# Side-chain edits in a minibinder against a HigB family toxin

The target was a bacterial HigB family toxin from a type II toxin-antitoxin system, possibly a single domain of the protein.

Target sequence: MRIISKKRLREFWENHPEAKEPLLAWYRITEKARWQNLADTRKDFSHADSVGVCTVFNIKGNHYRLITSIRYLTQTVYILYVLTHAEYDKERWKSDCDC

Starting minibinder, 77 residues: QEPELTDEQRDRFIAILKNAADRNDMAVPVKYLRDPELRGLFLQAAVDFHGEYPDDPKARKQVRQVRDRADEIVLAQ

This is the structural model for those sequences.
């Protein structure tokens, strides 16, 4: 799938070095993937969760959350946020998910 | 690899997005979304624009409209 963009992942791991290899692993799988729906996404990432119009991934267990918008018809994944567990729990990201 | 925004392109596109959001007007953003060479860069800038104005509902609405319109343009081609 097209990912917009790897730069947001890189900017996060430059400040969180432990996130680098987990985010790159996510990126490599997602770049090659052709998900048609959430069920396909969950075949690659079993804990992926739909929250409104967003899809949330766990990165390095529960340490990080990757908030995305997946456009299945155009095969595009937008990187909205990369969050620590503490930032995720504040729920400020939900305003971009229509929930 | 997806081409990356330059700092100059990013600043220019964010200014366009901010003005369009304040005016509730998609006319200028649509011009960039119709250009297949600039569409991806403009969409990257839209994600950055959202991050700079996280509490602005006009910015949030504009970014959502930009993504939806990009899909419509691509699917019509």
């Amino acid at each position: 799938m097209r990912i917009i963009s790897k730069k947001r992942l890189r900017e996060f791991w430059e400040n969180h070095p432990e996130a680098k290899e987990p985010l790159l692993a996510w990126y490599r799988i997602t770049e090659k993937a052709r998900w048609q729906n959430l069920a396909d996404t969950r075949k690659d990432f079993s804990h992926a969760d739909s929250v409104g119009v967003c899809t949330v991934f766990n990165i390095k267990g529960n340490h990080y959350r990757l908030i995305t918008s997946i456009r299945y018809l155009t095969q595009t994944v937008y990187i909205l946020y990369v969050l620590t567990h503490a930032e995720y729990d504040k729920e400020r990201w939900k305003s971009d998910c229509d929930c | 690899q997806e081409p990356e925004l330059t700092d100059e392109q990013r600043d220019r596109f964010i200014a366009i997005l901010k003005n369009a959001a304040d005016r509730n007007d998609m006319a200028v953003p649509v011009k960039y979304l119709r250009d297949p060479e600039l569409r991806g860069l403009f969409l990257q800038a839209a994600v950055d624009f959202h991050g700079e104005y996280p509490d602005d509902p006009k910015a949030r609405k504009q970014v959502r409209q930009v993504r939806d319109r990009a899909d419509e343009i691509v699917l019509a081609q």

The site on the target comprised strand residues, including I4, R71, Y78, L80 and Y81, bordered by helical stretches bearing K7, R8 and R10, L73 and T74, and S95 and D96. The binder faced it mainly through helices 3 and 4. All structures were computed, and every statement about binding is a prediction from a modeled interface, not a measurement. Each design was made from, and compared with, the best so far, called the incumbent.

## L43F and D68E

This design ranked worse than the start. In helix 3, binder L43 had rested against target I4 and Y78, whereas phenylalanine met Y78 and L80 in a shifted pose. In helix 4, binder D68 had formed a salt bridge with target R71, but the longer glutamate lay near the like charge of target D98. Either edit could have been responsible, and neither was kept.

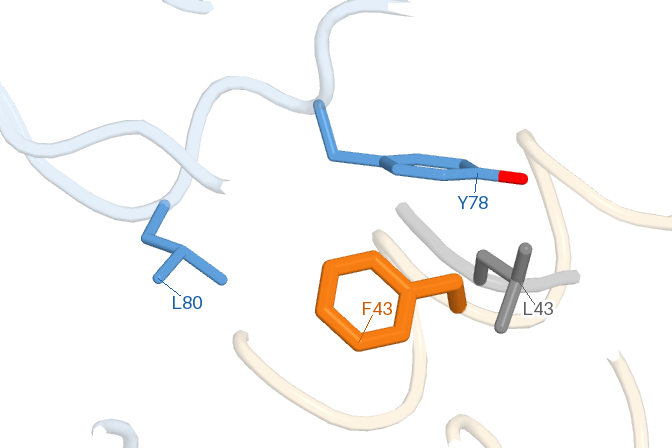
L43F beside target Y78 and L80, with the old binder laid onto the new pose, the old side chain in gray, the new in orange and target residues in blue. These views use one predicted model apiece and draw its polar contacts as dashes; only those that persist from model to model count as bonds in the text.

## G51A and V74I

These edits brought a predicted gain. Binder G51, in helix 3, had made no steady contact, and alanine just grazed target R8. In helix 4, isoleucine lay against target T74, as valine had. Alanine generally stabilizes a helix relative to glycine, and isoleucine offers more nonpolar surface, so either might have helped. The design became the incumbent.

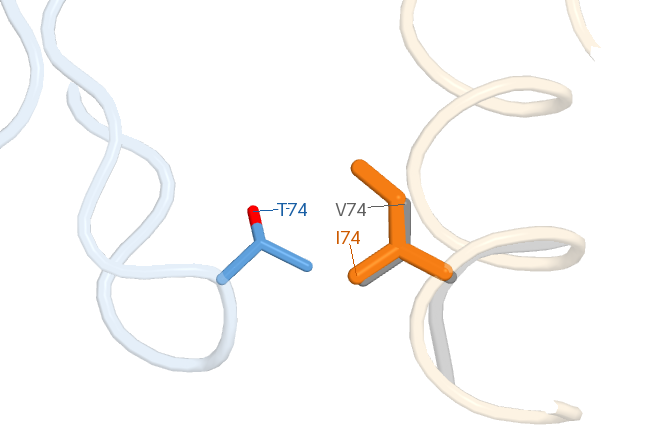
V74I beside target T74.

## R64V and D71Q

This pair scored far below the incumbent, and the binder could not be placed reliably. In helix 4, binder R64 had formed a salt bridge with target D98 and a hydrogen bond to the S95 backbone. Binder D71 had paired with target R71 and hydrogen-bonded to T74. Removing both complementary charges plausibly unseated the helix, and the edits were discarded.

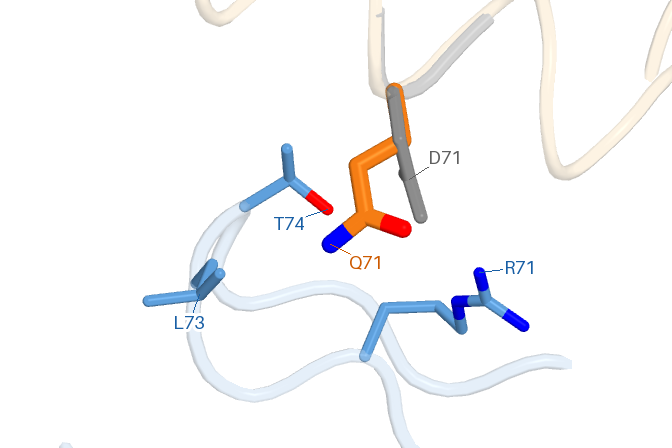
D71Q with target R71, L73 and T74, the variant laid onto the earlier design's pose.

## A27S and P36S

The design ranked about level with the incumbent. Neither binder position 27, in helix 2, nor position 36, in a loop, touched the target steadily before or after, which may explain why serine made little difference. Neither edit was retained.

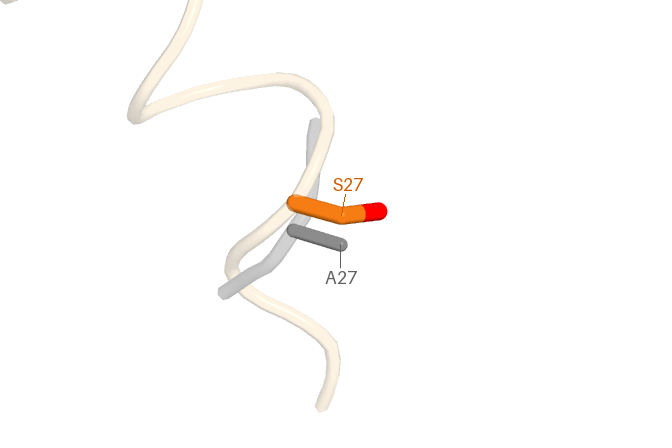
A27S, with no target residue close enough to be drawn.

## D48N and D68E

These edits were predicted to weaken binding. Binder D48, in helix 3, exchanged its salt bridge with target K7 for a hydrogen bond from neutral asparagine to R8. At binder position 68, glutamate again failed to reproduce the salt bridge with target R71, only brushing that residue. This suggested that side-chain length mattered as well as charge, although D68E was never tested alone. The incumbent stood.

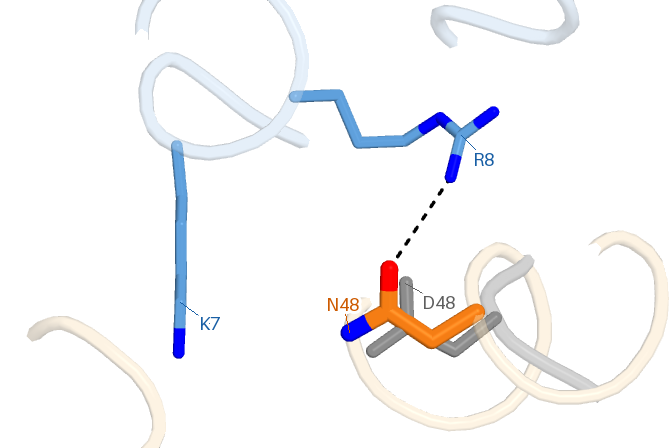
D48N beside target K7 and R8.

## E4P and L75W

A large predicted loss followed, with no dependable model of the complex. Binder E4, in the N-terminal loop, had formed a salt bridge with target R10, which proline cannot make. Binder L75, in helix 4, had nestled against target L73 and T74, where tryptophan may have been too bulky. Both edits were dropped.

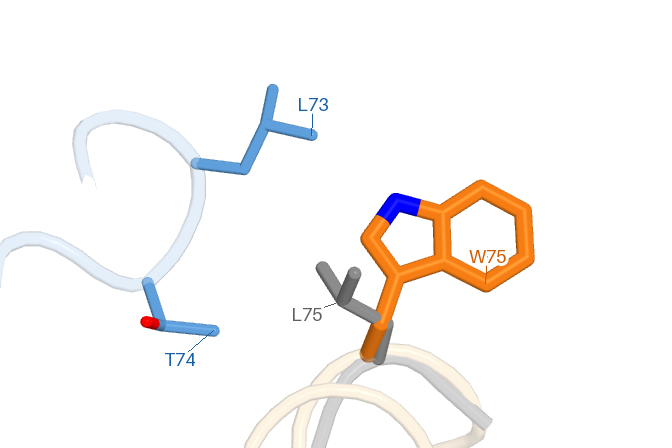
L75W with target L73 and T74, the variant laid onto the earlier design's pose.

## R67M

This single edit scored far above the incumbent and was carried forward. Binder position 67, in helix 4, lay against target Y78 before and after. In the starting model, the arginine had also sat close to target R71. Methionine probably suited the aromatic surface by supplying a flexible, nonpolar chain without a positive charge.

Nearby, binder V47 reached target Y78, and binder H50 left target D96 to contact L80 and hydrogen-bond to its backbone. The design improved despite losing the salt bridge between binder D48 and target K7.

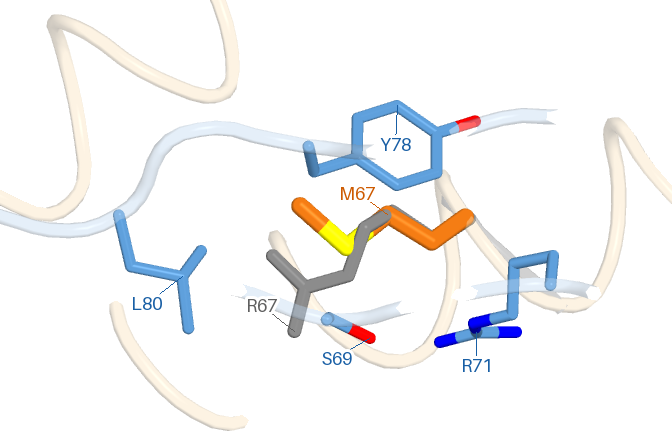
R67M among target S69, R71, Y78 and L80.

## A51I and I74S

This combination ranked worse and was set aside. Isoleucine at binder position 51 reached target Y81, where alanine had grazed R8. Serine at binder position 74 kept only a faint contact with target T74. Lost nonpolar packing was a plausible cause, but the larger, β-branched residue in helix 3 could also have contributed.

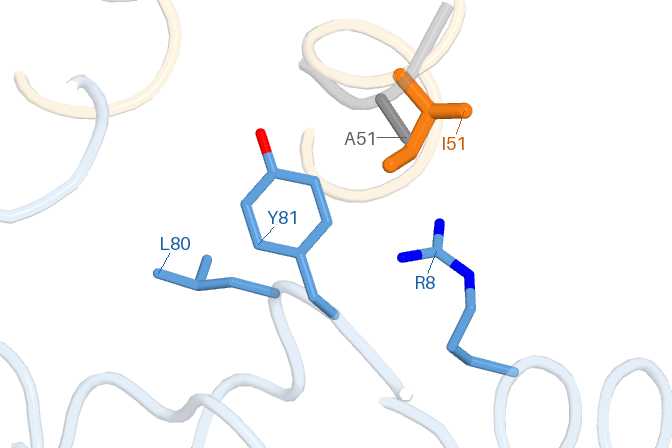
A51I among target R8, L80 and Y81.

## Q1R and L75K

The result was a predicted loss, and the incumbent remained. The binder's first residue made no steady contact as either glutamine or arginine. Lysine at binder position 75 kept the contact with target L73 but lost T74, making it the likelier cause, since a charged chain is a poor substitute for leucine against a largely nonpolar patch.

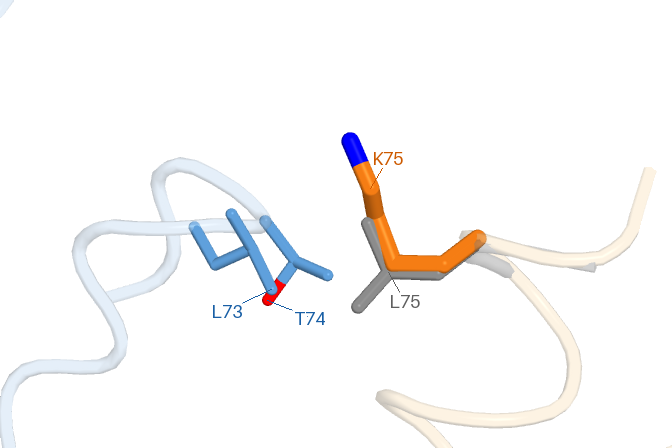
L75K beside target L73 and T74.

## Q62F

This edit left the ranking essentially unchanged and was not adopted. Although binder position 62 belonged to helix 4, neither glutamine nor phenylalanine engaged the target steadily. Some polar contacts rearranged elsewhere, but the added ring apparently had nothing on the target to lean against.

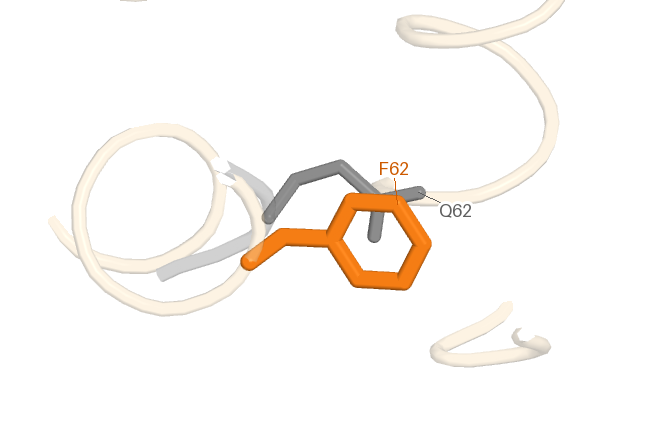
Q62F, with no target residue close enough to be drawn.

## L43Y and L75R

The design ranked far worse and yielded no trustworthy pose. The binder leucines had covered target I4 and Y78 from position 43, and L73 and T74 from position 75. Larger, more polar replacements may have disrupted either patch, and neither was kept.

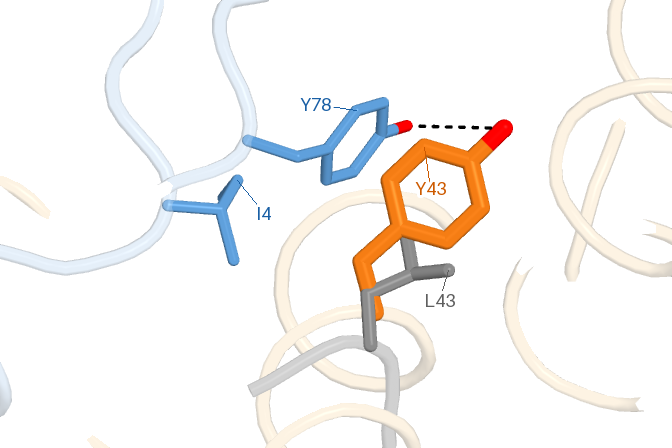
L43Y beside target I4 and Y78.

## H50M and A76S

These edits scored about the same as the incumbent, which stayed. Binder H50, in helix 3, had hydrogen-bonded to the backbone of target L80 and touched L80 and Y81. Methionine gave up that bond and lay against L80 and D96, while binder R60 gained polar contacts with target S95 and D96, perhaps compensating. Binder position 76, in helix 4, made no steady contact in either form.

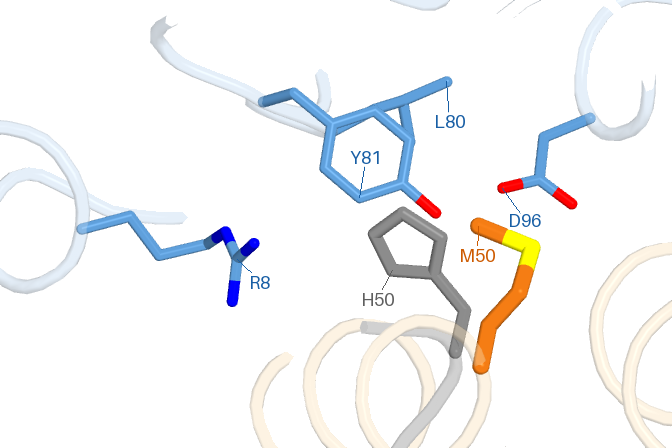
H50M among target R8, L80, Y81 and D96.

## L75E

On its own, this edit was predicted to weaken binding, and it was rejected. Like lysine, glutamate at binder position 75 retained target L73 but lost T74. The similar behavior of opposite charges suggested that the patch favored leucine's nonpolar shape over a charge of either sign.

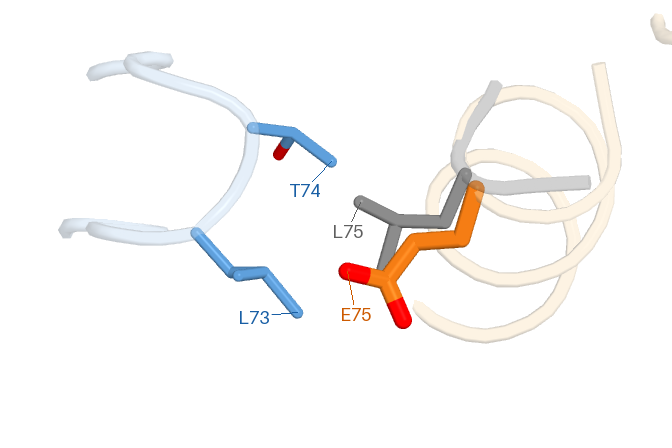
L75E beside target L73 and T74.

## D71K and L75Q

This pair produced a large predicted loss and left the binder's placement uncertain. Lysine put a positive charge where binder D71 had paired with target R71, while glutamine made the binder's contact with target L73 and T74 more polar. Their shares could not be separated, and both were discarded.

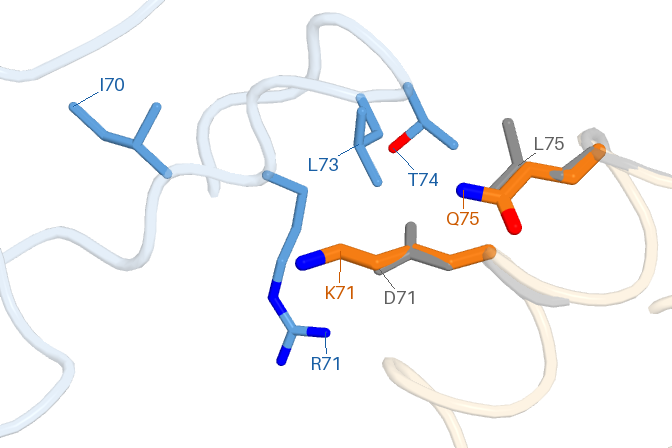
D71K and L75Q with target I70, R71, L73 and T74, the variant laid onto the earlier design's pose.

## A46L and P54H

The design ranked better and became the incumbent. Neither binder position had previously made a steady contact. Leucine 46, in helix 3, now lightly touched target Y78, and histidine 54, in the following loop, settled against target Y81. Greater coverage of these tyrosines may explain the gain, although neither edit was isolated. Binder V47 also reached target I4 as Q44 withdrew, and binder D48 switched its salt bridge from target R8 to K7.

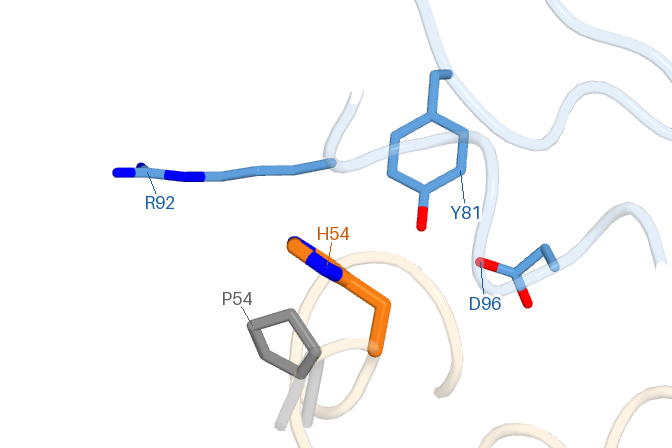
P54H with target Y81, R92 and D96.

## R60Q and M67W

These helix 4 edits scored far below the incumbent and were not kept. Binder R60 had lain along target S95 and D96, whereas glutamine scarcely reached D96. Tryptophan at binder position 67 retained methionine's contacts with target S69 and Y78 and added L80, so a wider footprint did not ensure a better design. The bulky ring, the lost arginine or both may have been responsible.

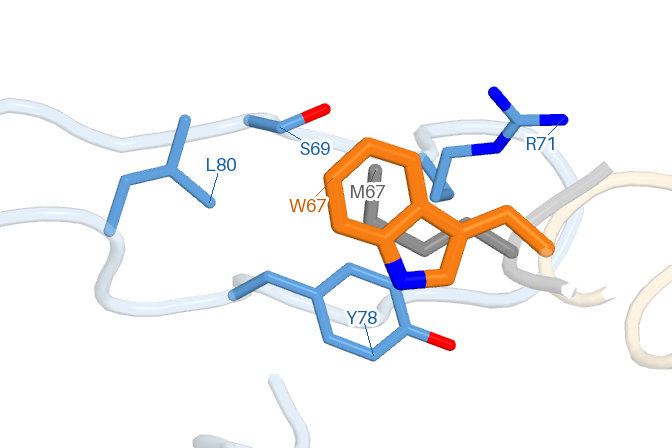
M67W among target S69, R71, Y78 and L80.

## What the predictions favored

The best design carried A46L, G51A, P54H, R67M and V74I. It ranked far better than the start, and its interface was predicted with confidence.

Final sequence: QEPELTDEQRDRFIAILKNAADRNDMAVPVKYLRDPELRGLFLQALVDFHAEYHDDPKARKQVRQVMDRADEIILAQ

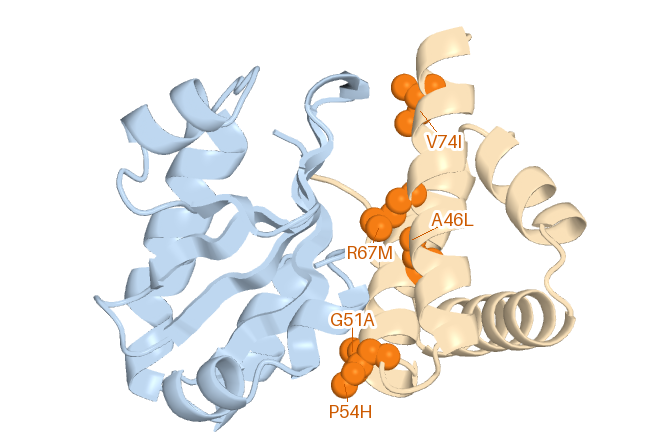
The final complex, with the target in pale blue, the binder in pale orange and side chains that differ from the start as orange spheres.

The predictions favored moderately sized nonpolar side chains over target I4 and Y78, supplied by binder L43, V47 and M67. Methionine in place of arginine at 67 was the clearest improvement. Binder I74 and L75 covered target T74 and L73, and every design that replaced L75 ranked worse. Binder A51, L46 and H54, the last against target Y81, were favored in combination with other edits, while position 50 accepted histidine or methionine beside target L80.

Around this core, the favored designs kept complementary charges: binder D68 and D71 at target R71, D48 at K7 or R8, E4 at R10, and R60 and R64 near D96 and D98. The evidence for these came from paired edits and was therefore less direct. The predictions argued against charged residues at binder position 75 and, more tentatively, against large aromatics at 43, 67 and 75, serine at 74, glutamate at 68 and removal of the flanking charges.